# Recognition of Barstar by a helical minibinder

The target is Barstar (barnase inhibitor) from Comamonadaceae.

Target sequence: MPITGPQYLIELHGVRDMDAFTSAFNTGLINAAGGHWGGNWDAFNDYLSWPAEDSYTLILDGWTSCNALGERDLAIFEGILASNPHVLVRLT

Starting binder: SRRALERRAERLRERLKGELTEESAQESLNMFRDILESYAAAGLISEALAEELRSKVEENAGASPGVIKNMLKRFLRKIERAAAQ

Structure prediction before any mutation:
């Protein structure tokens, strides 16, 4: 599917803990949308709708080398992405 | 009035802060449909925006409660921003 909206790059190479994961999302998405994420998942879900664009691509660069999330947090993260289909996820 | 519409939109937003069941997701869709048409009828949003959101609501009316919740929160944000113009 071609990507025609804005893209937000989340740099996850070598990201190994939640603080670094949160920082990557603040840097790549949430600060630009006017927010600041401290690690609360309900807030993360809300921030995905803060950009003005109707839909956008979230590029998770280095996803396969990122081990920041335990099983519980990973399931929450993936569930949030699934419940926000206006966010188009690309793993790179 | 504009204030009355804004209060209706805020009531829906408060409802959307919690988890939705299949039933309350459909109730929330109905609330949003009414709010959308009222904003359009009052001239607070363009007919183009109203048609766009109406179409997207119907395309996603069968989605899971979590998808409906997040979509309606986003669409309320859009109509409120547009009405502020």
């Amino acid at each position: 599917m071609p990507i025609t909206g804005p893209q937000y790059l989340i740099e996850l190479h070598g990201v190994r803990d939640m603080d670094a994961f949160t920082s990557a999302f603040n840097t790549g998405l949430i600060n630009a949308a006017g927010g600041h994420w401290g690690g609360n998942w309900d807030a993360f879900n809300d921030y995905l709708s803060w950009p003005a664009e109707d839909s956008y691509t979230l590029i998770l660069d280095g996803w396969t080398s990122c081990n920041a999330l335990g099983e519980r947090d990973l399931a929450i993260f993936e569930g949030i992405l699934a419940s926000n289909p206006h966010v188009l996820v690309r793993l790179t | 009035s504009r204030r009355a519409l804004e209060r209706r939109a805020e009531r829906l937003r408060e409802r959307l802060k919690g988890e939705l069941t299949e039933e309350s997701a459909q109730e929330s869709l109905n609330m949003f449909r009414d709010i959308l048409e009222s904003y359009a009828a009052a001239g607070l949003i363009s007919e183009a925006l109203a048609e766009e959101l109406r179409s997207k609501v119907e395309e996603n009316a069968g989605a899971s409660p979590g998808v409906i919740k997040n979509m309606l929160k986003r669409f309320l944000r859009k109509i409120e921003r547009a009405a502020a113009q």

Every structure and effect described here comes from computer prediction, and none has been measured in a laboratory.

## The acidic loop and its surroundings

The first design combines E52K in binder helix 3 with G66D in helix 4. E52 lies near target D54, a like charge, and G66 only grazes target S83. The pair is expected to help greatly and becomes the parent sequence. K52 forms a salt bridge with D54, while D66 still only grazes S83. Binder K56 now rests against D54 without its former salt bridge, and binder K78 gains a hydrogen bond to the backbone of target A52. Turning repulsion into attraction is the likeliest benefit, though neither edit is tested alone.

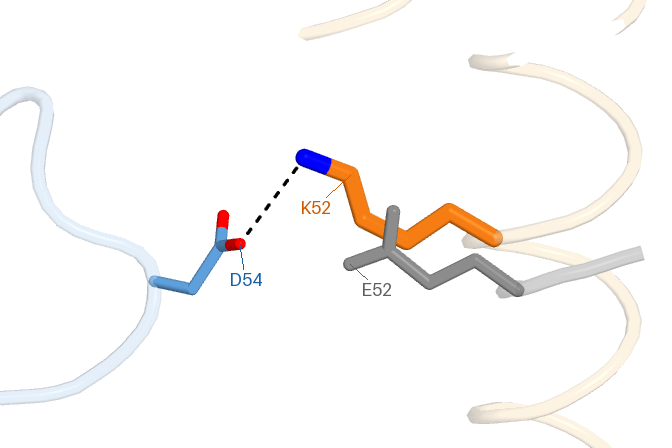
E52K beside target D54, with the old side chain in gray, the new one in orange and target residues in blue. Throughout, dashed lines are the polar contacts of just the one model drawn; the description keeps to bonds found in a majority of the models.

Next come M71E and R77I, both in helix 4. M71 has no lasting target contact, and R77 leans on target W50. These edits are expected to help, and both enter the parent sequence. E71 meets target P85, and I77 settles against target S49. Binder R74 and R81 also gain hydrogen bonds to the target backbone, at D54 and W50 respectively. The shorter isoleucine may let these arginines approach the loop.

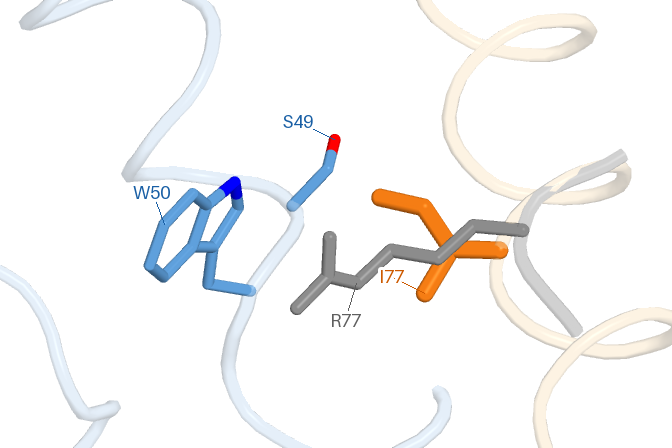
R77I with target S49 and W50.

## The binder's body and the face of helix 4

R13G in helix 1 and A48E in helix 3 alter binder residues with no persistent target contact. The combination is expected to hurt badly, so the parent sequence stays. The binder can no longer be placed reliably on the target. Contacts do not explain this, although glycine can destabilize a helix.

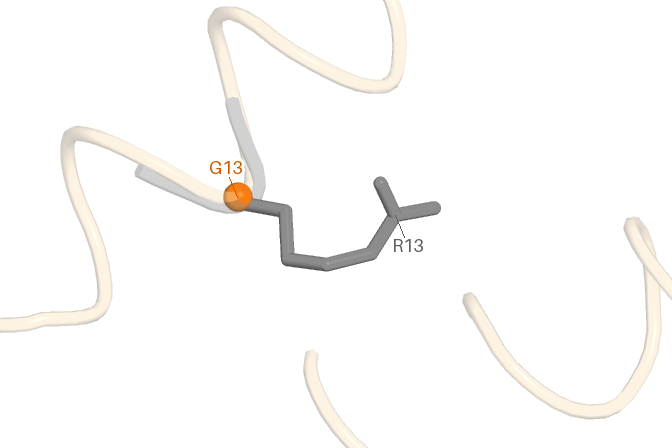
R13G, overlaid on the parent's pose, with no target residue close enough to draw.

E71R and R81M replace the glutamate against target P85 and the arginine bonded to the backbone of target W50. Together they are expected to hurt severely, and both are dropped. With the binding geometry uncertain, new contacts cannot be assigned, but methionine's side chain cannot donate the arginine's hydrogen bond.

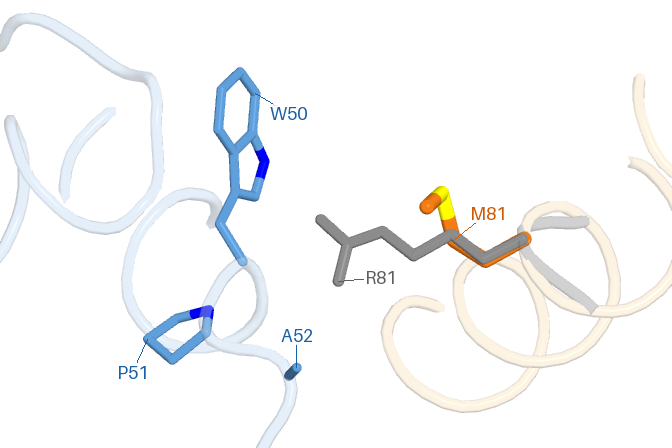
R81M near target W50, P51 and A52, overlaid on the parent's pose.

N70L is paired with R81Q. In helix 4, N70 hydrogen-bonds to target N45 and S83, including the S83 backbone, and lies against target N84; R81 bonds to the W50 backbone. This design is expected to hurt greatly and is set aside. Its placement is unresolved. Leucine is close to asparagine in size but lacks the amide, and glutamine may fall short of arginine's reach.

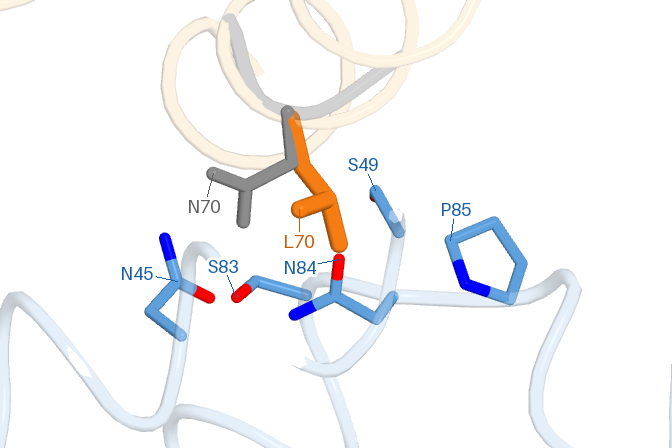
N70L among target N45, S49, S83, N84 and P85, overlaid on the parent's pose.

E71P and R74L change the contact with target P85 and an arginine that lies across target S49 and H86 while bonding to the D54 backbone. The pair is expected to hurt heavily and is not kept. No dependable complex emerges. Proline could distort helix 4, and leucine gives up the hydrogen bond; either might suffice.

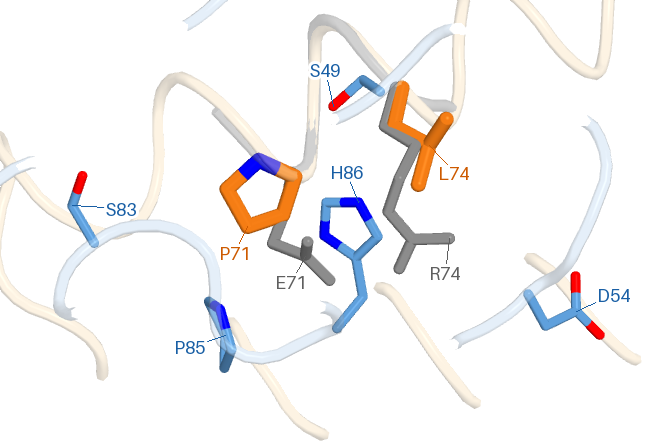
R74L and E71P with target S49, D54, S83, P85 and H86, overlaid on the parent's pose.

N70Y with R81E again alters the asparagine linking target N45 and S83 and the arginine at target W50. These edits are expected to hurt sharply, leaving the parent sequence unchanged. The docking is uncertain. Tyrosine may be too bulky for the asparagine's niche, and glutamate cannot donate a hydrogen bond to a backbone carbonyl.

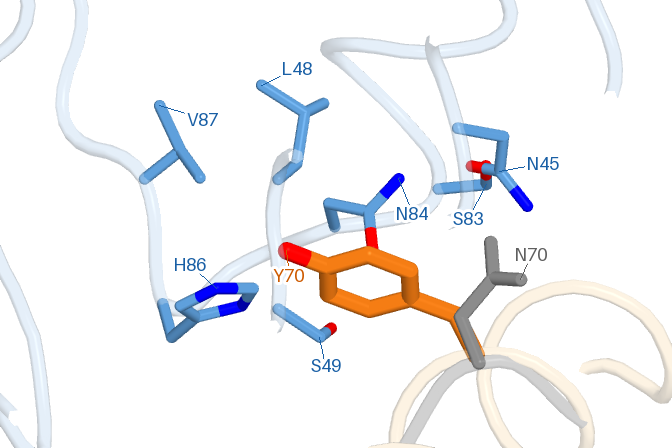
N70Y near target N45, S49, S83, N84 and H86, overlaid on the parent's pose.

K17S in helix 1 and N60A in helix 3 replace residues that do not consistently touch the target. They are expected to help, and this design becomes the parent sequence. Neither new residue makes a lasting contact, so the interface offers no direct explanation. An effect on the binder's own fold is possible.

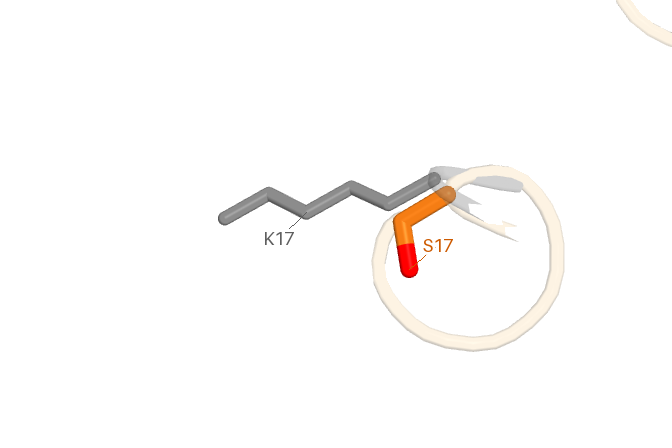
K17S, with no target residue close enough to draw.

## From the acidic residues to the S83–H86 patch

K56H accompanies R74L. K56, in helix 3, rests on target D54. R74 spans target S49 and H86, with hydrogen bonds to H86 and the D54 backbone. The design is expected to hurt considerably and is discarded. Its position on the target is doubtful. Histidine is mostly neutral and leucine always is, so the binder probably loses both polar bonding and attraction to the acidic loop.

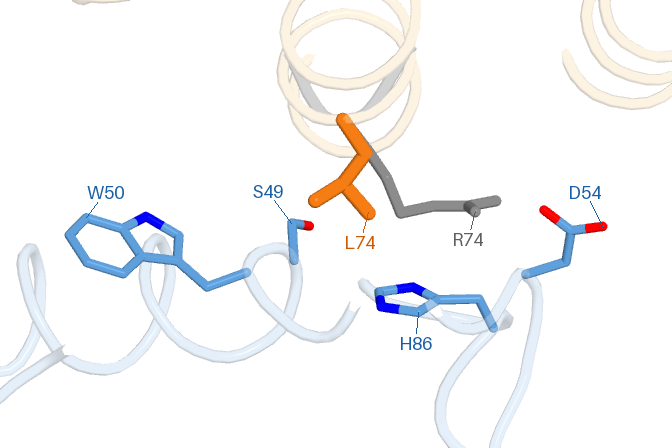
R74L with target S49, W50, D54 and H86, overlaid on the parent's pose.

N70Q lengthens the amide side chain bonded to target N45 and S83, while I77R restores arginine where isoleucine meets target S49. The pair is expected to hurt greatly, and the parent sequence stands. No trustworthy arrangement is found. Because earlier designs accommodate R77, suspicion falls mainly on glutamine, whose extra methylene could misplace the amide.

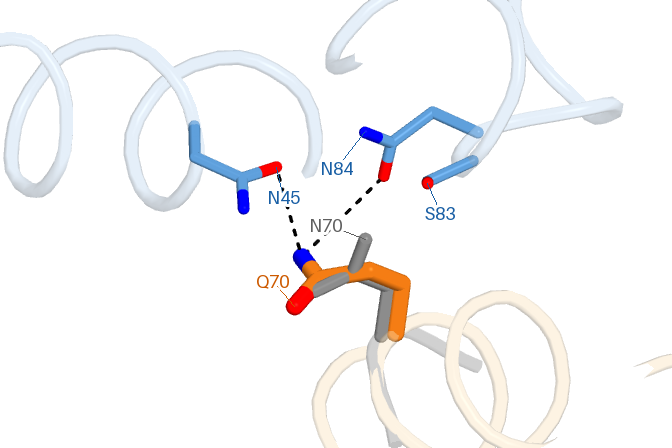
N70Q with target N45, S83 and N84.

E71K and K73G act on helix 4, where E71 now only brushes target P85 and H86, and K73 forms a salt bridge with target D46. They are expected to hurt badly and are not retained. The modelled complex is unreliable. Glycine removes the salt bridge and may loosen the helix, a more evident cost than changing the marginal contact at 71.

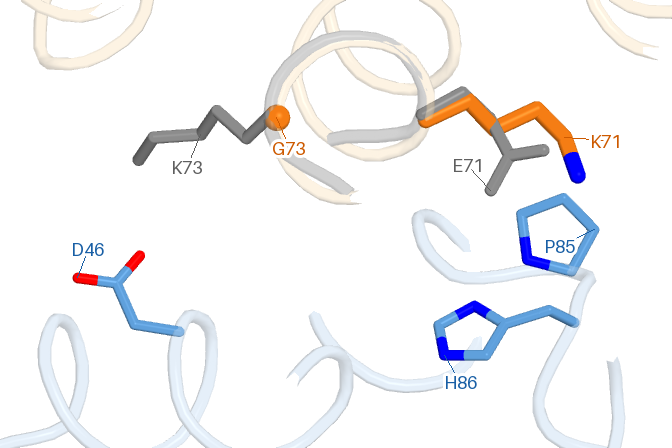
E71K and K73G with target D46, P85 and H86, overlaid on the parent's pose.

K78E and R81N lie toward the end of helix 4. K78 rests on target D54, forms a salt bridge with it and bonds to the target A52 backbone; R81 bonds to the W50 backbone. The edits are expected to hurt severely, and neither is adopted. The binder has no well-defined placement. Glutamate would face a like charge, and asparagine is probably too short to stand in for arginine.

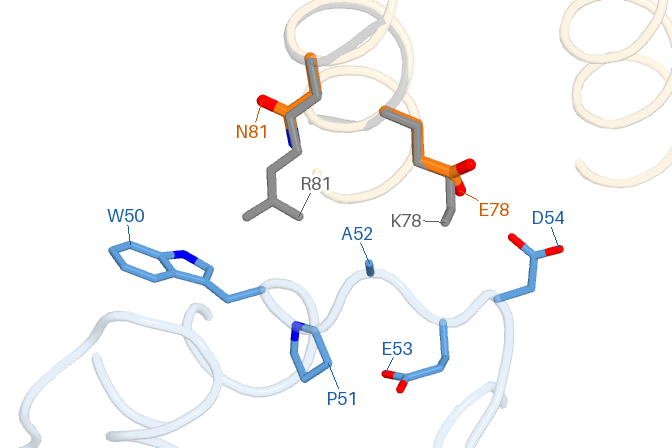
K78E and R81N along target W50 to D54, overlaid on the parent's pose.

R74Y and I77M change the binder residues that share target S49, with R74 also bonding to target H86 and the D54 backbone. This combination is expected to hurt heavily and is left behind. New contacts are uncertain. Tyrosine can form hydrogen bonds, but its rigid, neutral ring probably cannot reproduce those of arginine. Methionine's share in the loss is unknown.

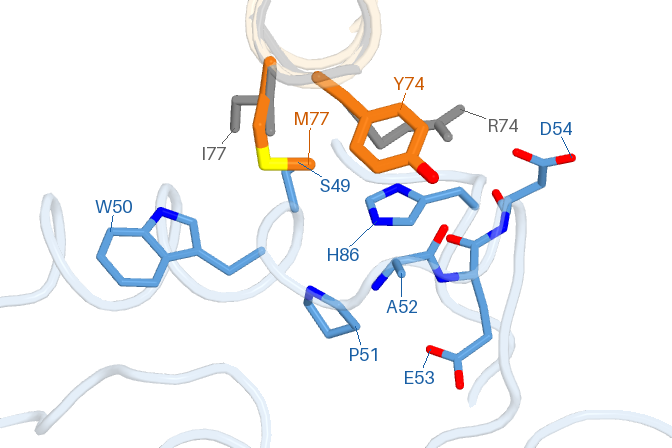
R74Y and I77M with target S49 to D54 and H86, overlaid on the parent's pose.

D66N and K73L neutralize the aspartate that grazes target S83 and the lysine paired with target D46. The design is expected to hurt greatly, so the parent sequence is unchanged. The docking is again unresolved. Leucine suits helices much better than glycine does, which suggests that position 73 needs its charge, though D66N may contribute.

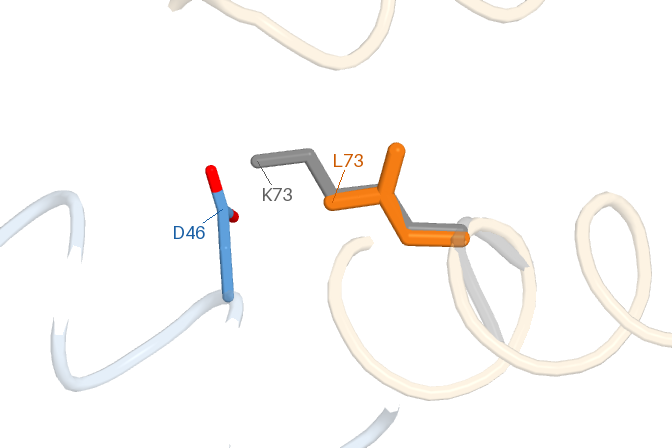
K73L beside target D46, overlaid on the parent's pose.

## The side chains around D54 and D46

R74V and K78E replace the arginine bonded to the backbone of target D54 and the lysine paired with its side chain. They are expected to hurt sharply and are rejected. No credible binding mode remains. Valine is short and nonpolar, and glutamate likely repels D54, so the loop would lose both forms of recognition.

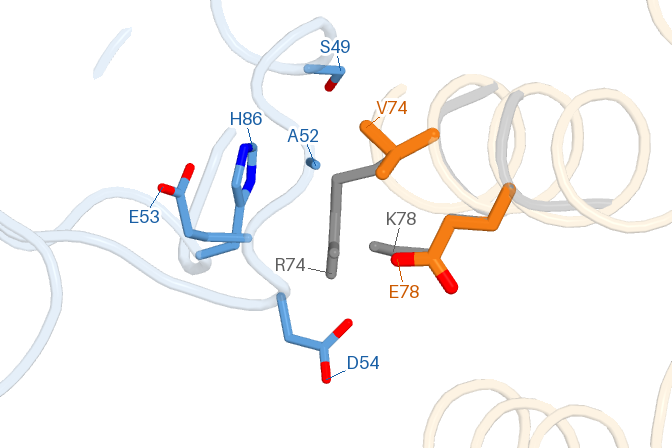
R74V and K78E with target S49, A52, E53, D54 and H86, overlaid on the parent's pose.

K56R and K73E alter the lysines that meet target D54 and D46, respectively. The pair is expected to hurt badly, and neither edit is carried forward. The binder's location is uncertain. Arginine preserves the charge at 56, whereas glutamate at 73 would confront D46 with a like charge, making that edit the likelier cause.

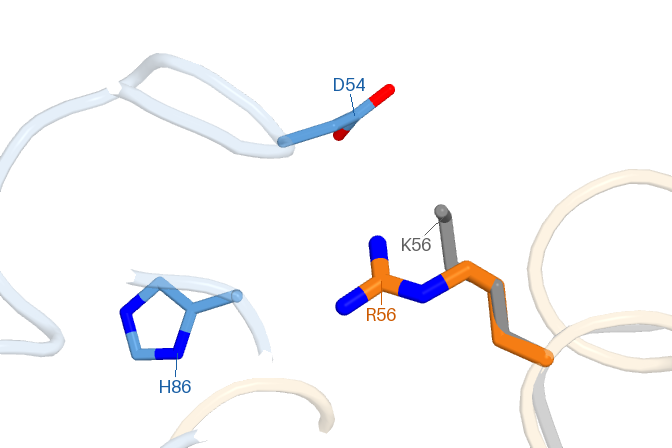
K56R near target D54 and H86, overlaid on the parent's pose.

K56Y with D66E changes the lysine resting on target D54 and the aspartate at the edge of target S83. This design is expected to hurt severely and is set aside. It yields no dependable interface. D66E keeps its charge at a marginal contact, so the bulky, neutral tyrosine is the more plausible problem.

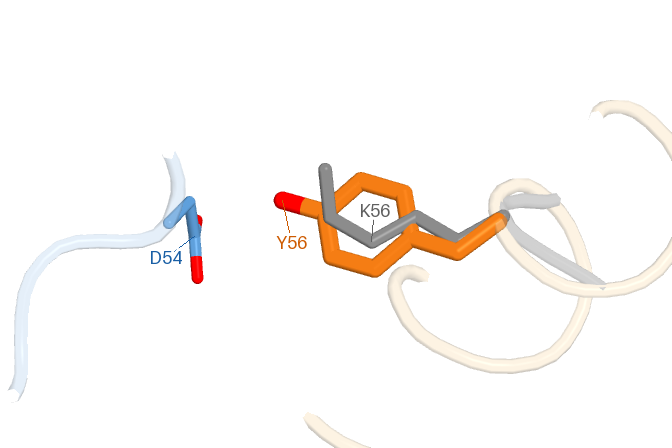
K56Y beside target D54, overlaid on the parent's pose.

K52N and K56L replace the helix 3 lysines, the first in a salt bridge with target D54 and the second lying against it. Together they are expected to hurt greatly, and the parent sequence stays. Their contacts cannot be assigned reliably, but losing these positive charges probably weakens attraction to the acidic loop.

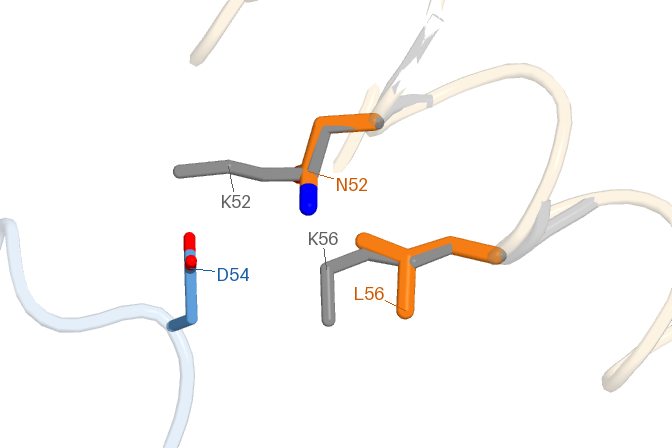
K52N and K56L beside target D54, overlaid on the parent's pose.

R74E and R81S replace the arginines bonded to the target backbone at D54 and W50. The edits are expected to hurt heavily and are not kept. The complex is poorly defined. Glutamate brings negative charge to an acidic surface, and serine probably cannot reach the loop.

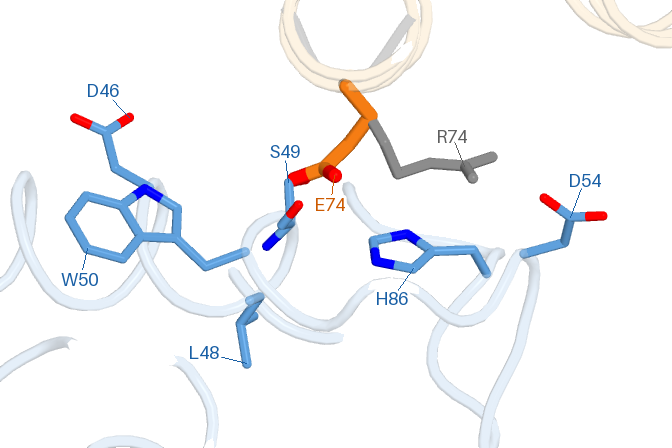
R74E among target D46, S49, W50, D54 and H86, overlaid on the parent's pose.

## What Barstar asks of a binder

The best design carries K17S, E52K, N60A, G66D, M71E and R77I. Its interface is predicted with confidence, and together these edits are expected to help greatly relative to the start.

Final binder: SRRALERRAERLRERLSGELTEESAQESLNMFRDILESYAAAGLISEALAEKLRSKVEEAAGASPDVIKNELKRFLIKIERAAAQ

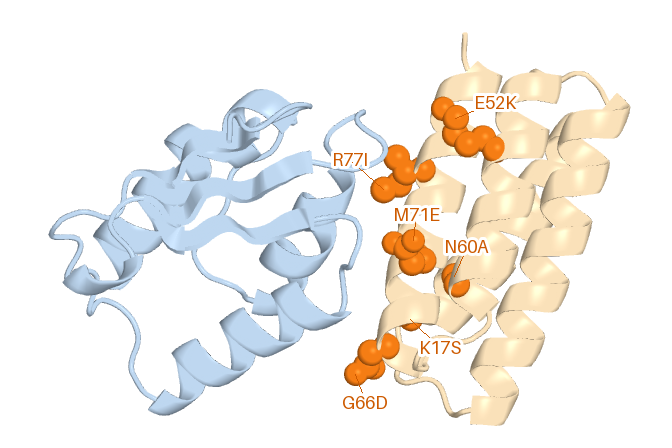
The final complex, with the target in pale blue, the binder in pale orange and side chains that differ from the start as orange spheres.

The predictions favor positive side chains facing the target's acids: binder K52, K56 and K78 around D54, and K73 opposite D46. They also favor long hydrogen-bond donors, with binder R74 reaching target H86 and the D54 backbone, and R81 reaching the W50 backbone. At binder position 70 they favor asparagine, whose short amide links target N45 and S83. Compact hydrophobic residues complete the modelled interface: binder I77 against target S49, and binder V67, which is never edited, against target S83 and P85.

The predictions argue against acidic residues facing D46 or D54, shorter or uncharged replacements for the lysines and arginines, a larger or nonpolar side chain at 70, and glycine or proline within the helices. Because every design changes two positions, each of these preferences is an inference from paired edits.